Target, acylphosphatase from Lipomyces: MDPLRRIAFEVQGRVQGVGFRRFVERKALSIGDMSGWVLNAKNGAVKGEAQGAADDLERLIEALKSGPFSSRVDKVDYNFIHVISSETGFVIRPGRW

Starting antibody Fv: VH: QVQLQQSGPELVKPGASVKISCKASGYTFTSYYINWVKQRPGQGLEWIGRILPGNGETNYSEKFKGKATLTADKSSSTAYMHLSSLTSVDSAVYFCARPRGRLVTGLALRYWGQGTSVTVSS VL: DILLTQSPAILSVSPGERVSLSCRASQSVSKYLHWYQQRTNGSPRPLIKYIEFSLSGIPSRFSGSGSGTDFTLNINSVESEDIADYFCQQTYSGVYTFGAGTKLELK

The site spans a target helix bearing Glu25, Arg26, Leu29 and Ser30, the following loop around Asp33, the N-terminus and the stretch from Ser85 to Phe90. The light chain covers the helix, while CDR-H3 lies between Asp33 and that stretch.

Every structure and binding effect described here is computed rather than measured. Numbering is sequential along each chain, and binder residues are marked heavy or light. Each mutant is built on the reference, the best design so far.

## Heavy Tyr33Met and Arg102Lys, light Lys49Arg

This mutant is predicted to bind far less tightly than the reference, and no reliable pose emerges. In the reference, heavy Tyr33 hydrogen-bonds to target Ser86, heavy Arg102 contacts Asp2 and Leu4, and light Lys49 bonds to Asp33 and the Leu29 backbone. Methionine lacks the hydroxyl, and the other swaps keep charge but alter reach. Any could be responsible.

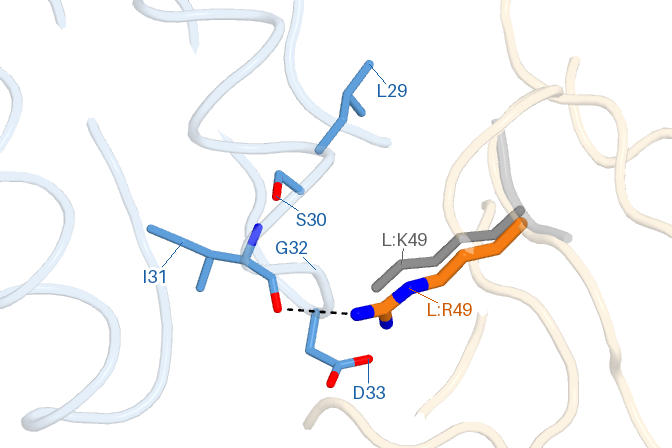
Light Lys49Arg near target Leu29 to Asp33, with the old side chain gray, the new one orange and the target blue. Only one of the repeated predictions is pictured each time, with dashes for its possible hydrogen bonds; the description keeps to bonds found in a majority of the models.

## Heavy Ala108Pro

With heavy Ala108Pro, predicted binding is greatly enhanced, and this becomes the reference. Neither side chain steadily touches the target, though light Lys49 gains a hydrogen bond to the target Ser30 backbone. Proline may stiffen CDR-H3 in a useful shape.

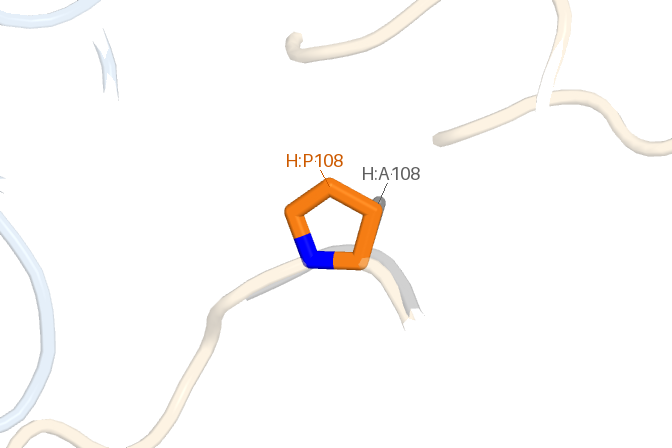
Heavy Ala108Pro, with no target residue close enough to draw.

## Heavy Thr105Tyr and Arg110His

For this mutant, we'd expect stronger binding than the reference's, and both mutations carry forward. Heavy Tyr105 keeps threonine's backbone pairing with target Glu87 and hydrogen bond to Thr88. It gives up the Gly89 bond but packs along Ser86 to Thr88, while heavy Gly106 gains a backbone bond to Thr88. The ring's broader surface may help, although heavy 110, with no steady contact either way, could contribute indirectly.

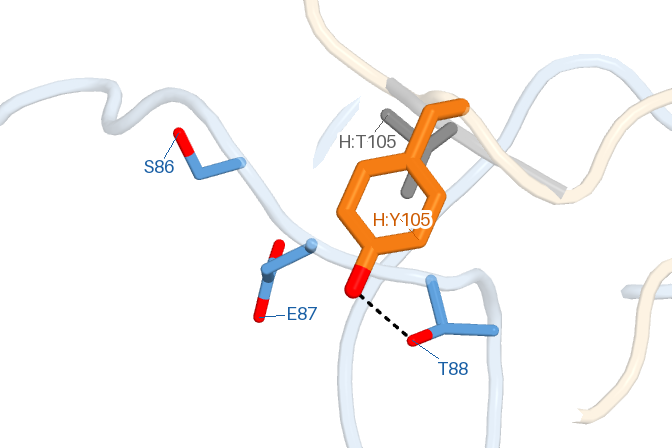
Heavy Thr105Tyr beside target Ser86, Glu87 and Thr88.

## Heavy Leu52Ile, light Phe53Asn

With these mutations, the reference is predicted to remain much the better binder. The mutant has no dependable pose. Heavy Leu52 only grazes target Ser85, whereas light Phe53 rests on Arg26, Leu29 and Ser30. Replacing that ring with a small amide is the likelier cause, though it is not isolated here.

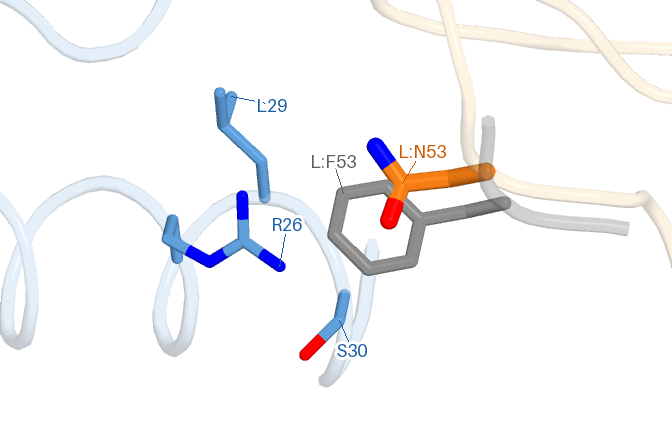
Light Phe53Asn beside target Arg26, Leu29 and Ser30.

## Light Lys31Tyr, Tyr32Trp and Lys49Leu

With these mutations, the modelled binder holds the target far less avidly and finds no convincing pose. In the reference, light Lys31 lies against target Glu25 and Leu29, light Tyr32 packs on Thr88 and Gly89 and bonds to the Phe90 backbone, and light Lys49 bonds to the Ser30 backbone. Larger rings may crowd the interface, and leucine's side chain cannot hydrogen-bond.

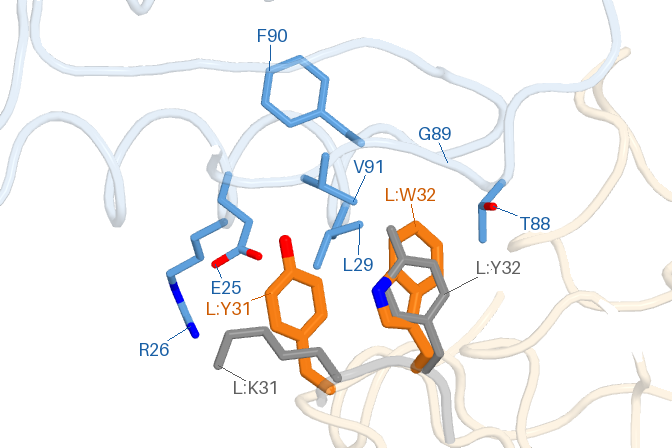
Light Tyr32Trp and Lys31Tyr laid onto the earlier pose, near target Glu25, Leu29 and Thr88 to Val91.

## Light Lys31Arg and Tyr50Leu

The binder bearing this pair is predicted to engage the target far less tightly, with no trustworthy pose. Both original residues touch target Leu29. Arginine keeps the charge but adds bulk, and leucine removes a flat ring, so either may spoil the fit against the helix.

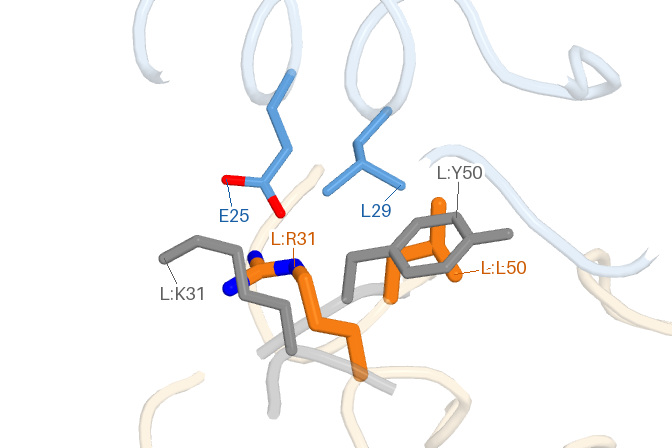
Light Lys31Arg and Tyr50Leu near target Glu25 and Leu29.

## Heavy Tyr105Gly

This mutant is computed to bind far less tightly than the reference. Tyrosine's contacts with target Ser86 to Thr88 shrink to a brush with Thr88. Heavy Glu57 and Leu103 also lose their bonds to Ser86, and Leu103 leaves target Leu4. In this background, the ring seems to steady its neighbours.

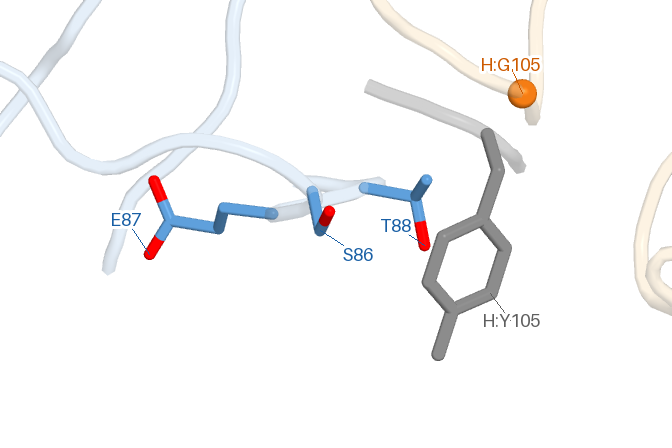
Heavy Tyr105Gly beside target Ser86, Glu87 and Thr88.

## Heavy Leu107Ile

With heavy Leu107Ile, predicted binding is sharply reduced. Leucine packs against target Asp33, but isoleucine, which branches nearer the backbone, hardly reaches it, and the pose shifts. Heavy Arg100 gains a salt bridge to target Asp56 and light Lys49 a bond to the Ile31 backbone. These apparently do not offset heavy Glu57 losing Ser86 and heavy Leu103 losing Leu4 and Ser85.

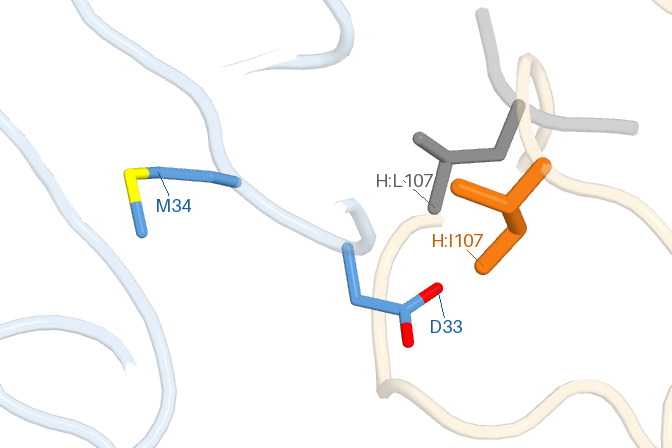
Heavy Leu107Ile beside target Asp33 and Met34.

## Heavy Tyr105Gly and Leu107Ile, light Leu55Val

For this mutant, we'd expect stronger binding than the reference's, and all three mutations carry forward. The pose shifts, and heavy Ile107 now packs on target Asp33, while heavy Gly105 just skims Thr88. Heavy Arg100 forms a salt bridge with Asp56, despite nearing the like-charged Arg59, and heavy Arg102 packs on Pro3. Heavy Glu57 and Leu103 lose their Ser86 bonds.

Each heavy mutation fares badly alone. Glycine may let the loop settle around isoleucine, or light 55 may act indirectly, as neither residue there steadily contacts the target. These mutants cannot separate the explanations.

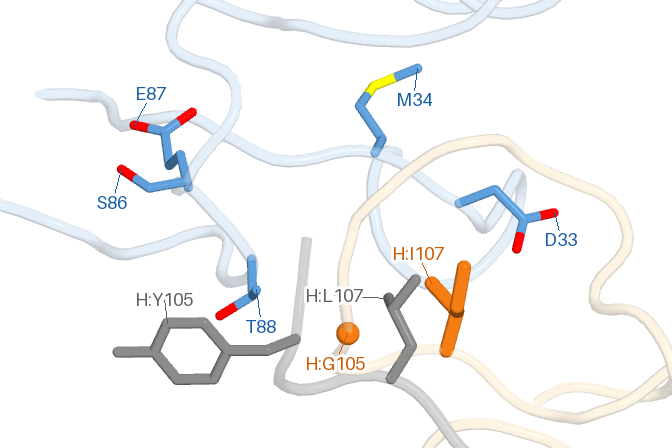
Heavy Tyr105Gly and Leu107Ile near target Asp33, Met34 and Ser86 to Thr88.

## Heavy Gly106Gln

With heavy Gly106Gln, the reference is predicted to be roughly matched, and it stays in place. Where glycine hardly touches target Thr88, glutamine packs on it and hydrogen-bonds to it and the Gly89 backbone. Heavy Gly101 gains a bond to Asp33, but light Tyr32 loses its bond to Phe90, so gains and losses may cancel.

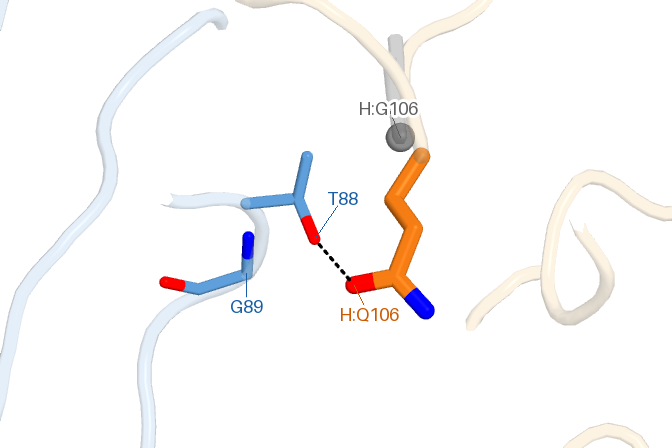
Heavy Gly106Gln beside target Thr88 and Gly89.

## Heavy Gly26Glu

With heavy Gly26Glu, the modelled binder holds the target much as before, and the mutation is not kept. Neither residue at this CDR-H1 position makes steady contact, which probably explains why the added charge matters little.

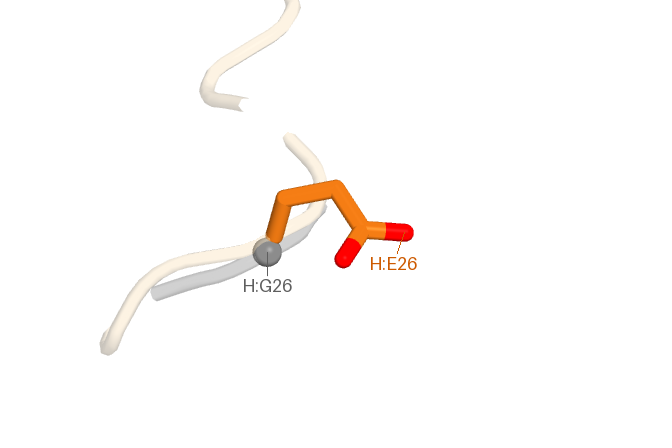
Heavy Gly26Glu, with no target residue close enough to draw.

## Light Phe53Ser

The binder bearing light Phe53Ser is predicted to engage the target far less tightly, and it has no reliable pose. This isolates the position. Serine is presumably too small and polar to replace a ring covering target Leu29, Ser30 and Arg26, which also fits the earlier asparagine result.

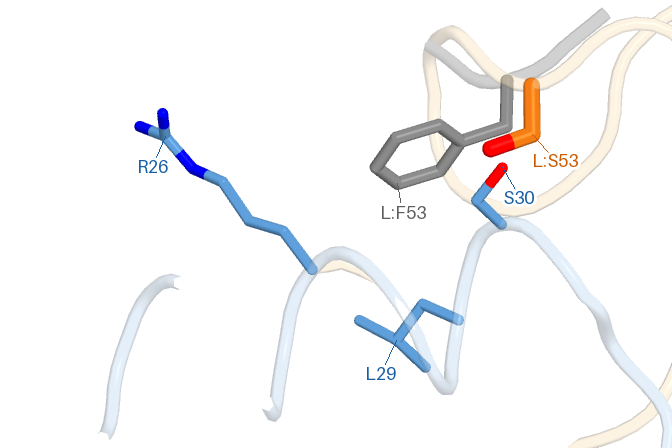
Light Phe53Ser beside target Arg26, Leu29 and Ser30.

## Heavy Ile107Lys, light Lys31Leu

This mutant is computed to bind far less tightly than the reference and yields no credible pose. Lysine might seem a natural partner for target Asp33, but it replaces heavy Ile107's nonpolar packing there. Light Leu31 meanwhile removes a positive charge beside target Glu25. Either could account for the loss.

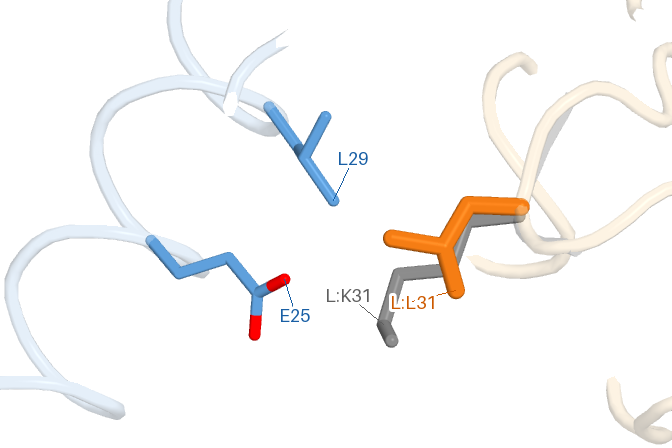
Light Lys31Leu laid onto the earlier pose, beside target Glu25 and Leu29.

## Heavy Gly106Thr, light Tyr50Ile

With this pair, predicted binding is greatly reduced. Light Ile50 still packs on target Leu29, while heavy 106 goes from grazing Thr88 to grazing Asp33, Met34 and Gly89. The heavy Arg102 and Leu103 backbones gain bonds to Asp33, and heavy Ile107 reaches Gly32. However, heavy Arg100 loses its salt bridges to Asp33 and Asp56, a plausible cost that cannot be assigned to one mutation.

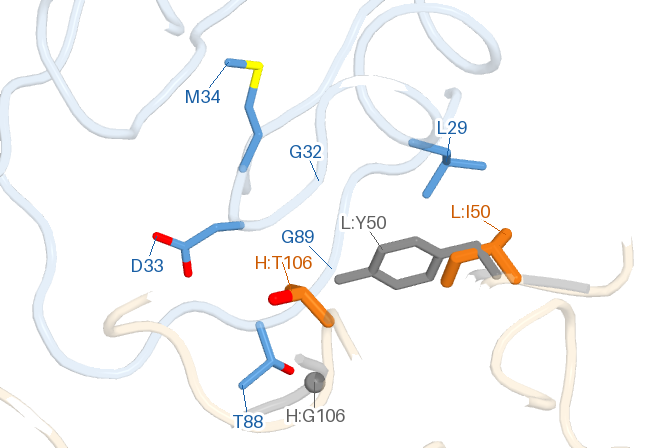
Light Tyr50Ile and heavy Gly106Thr near target Leu29, Asp33, Met34, Thr88 and Gly89.

## Heavy Gly26Ser and Pro108Arg

For this mutant, we'd expect far weaker binding than the reference's. Heavy Arg108 forms a salt bridge with target Asp33, which proline only skims. Yet heavy Ile107 loses Asp33, heavy Val104 loses Ser86, and light Tyr32 loses its Phe90 bond. Heavy 26 still makes no steady contact and tolerates glutamate, so losing proline's hold on the loop is the likelier cause.

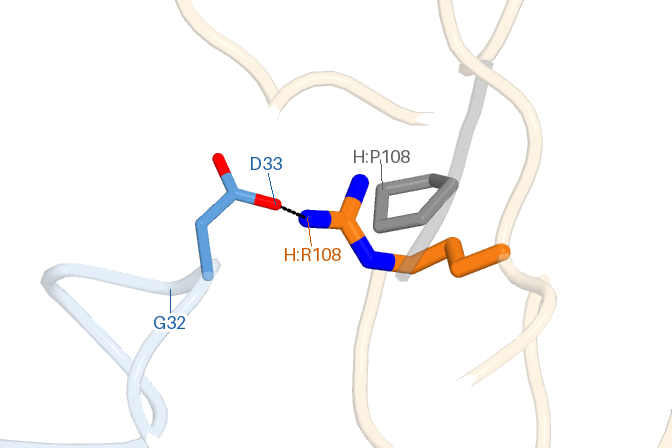
Heavy Pro108Arg beside target Gly32 and Asp33.

## What the predictions favor

The best design carries heavy Thr105Gly, Leu107Ile, Ala108Pro and Arg110His with light Leu55Val. It is predicted to bind far better than the start, with a confidently modelled interface.

Final sequence: VH: QVQLQQSGPELVKPGASVKISCKASGYTFTSYYINWVKQRPGQGLEWIGRILPGNGETNYSEKFKGKATLTADKSSSTAYMHLSSLTSVDSAVYFCARPRGRLVGGIPLHYWGQGTSVTVSS VL: DILLTQSPAILSVSPGERVSLSCRASQSVSKYLHWYQQRTNGSPRPLIKYIEFSVSGIPSRFSGSGSGTDFTLNINSVESEDIADYFCQQTYSGVYTFGAGTKLELK

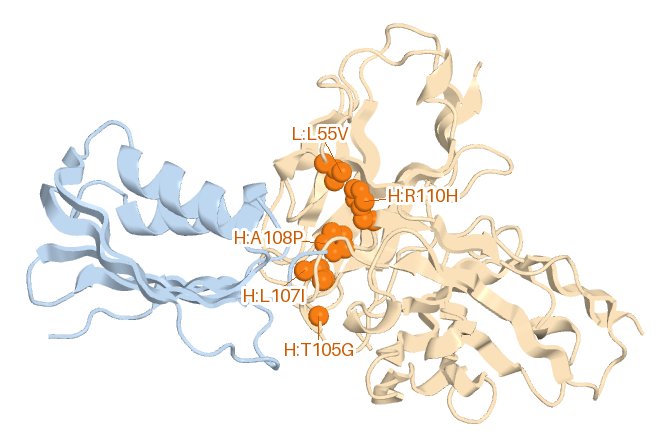
The final complex, with the target pale blue, the binder pale orange and side chains that differ from the start as orange spheres.

On the target helix, the predictions favor a large hydrophobic ring at light 53 over Leu29, with light Tyr50 and Lys31 alongside and light Glu52 paired with Arg26. Light Lys49 and Tyr32 donate hydrogen bonds to the target backbone, at Ser30 and Ile31 and at Phe90 respectively. Apart from Phe53, support for these residues comes from contacts or combined mutations.

Around target Asp33, they favor heavy Arg100 bridging to Asp33 and Asp56, nonpolar packing from heavy Leu103 and Ile107, and proline at heavy 108. Heavy Arg102 and Val104 extend the interface to Pro3 and Ser86.

They disfavor small polar residues at light 53, and adding positive charges near Asp33 at the expense of packing or loop shape. Heavy Gly105 and Ile107 are favored only together, in the company of light Val55, so these CDR-H3 mutations are best judged in combination.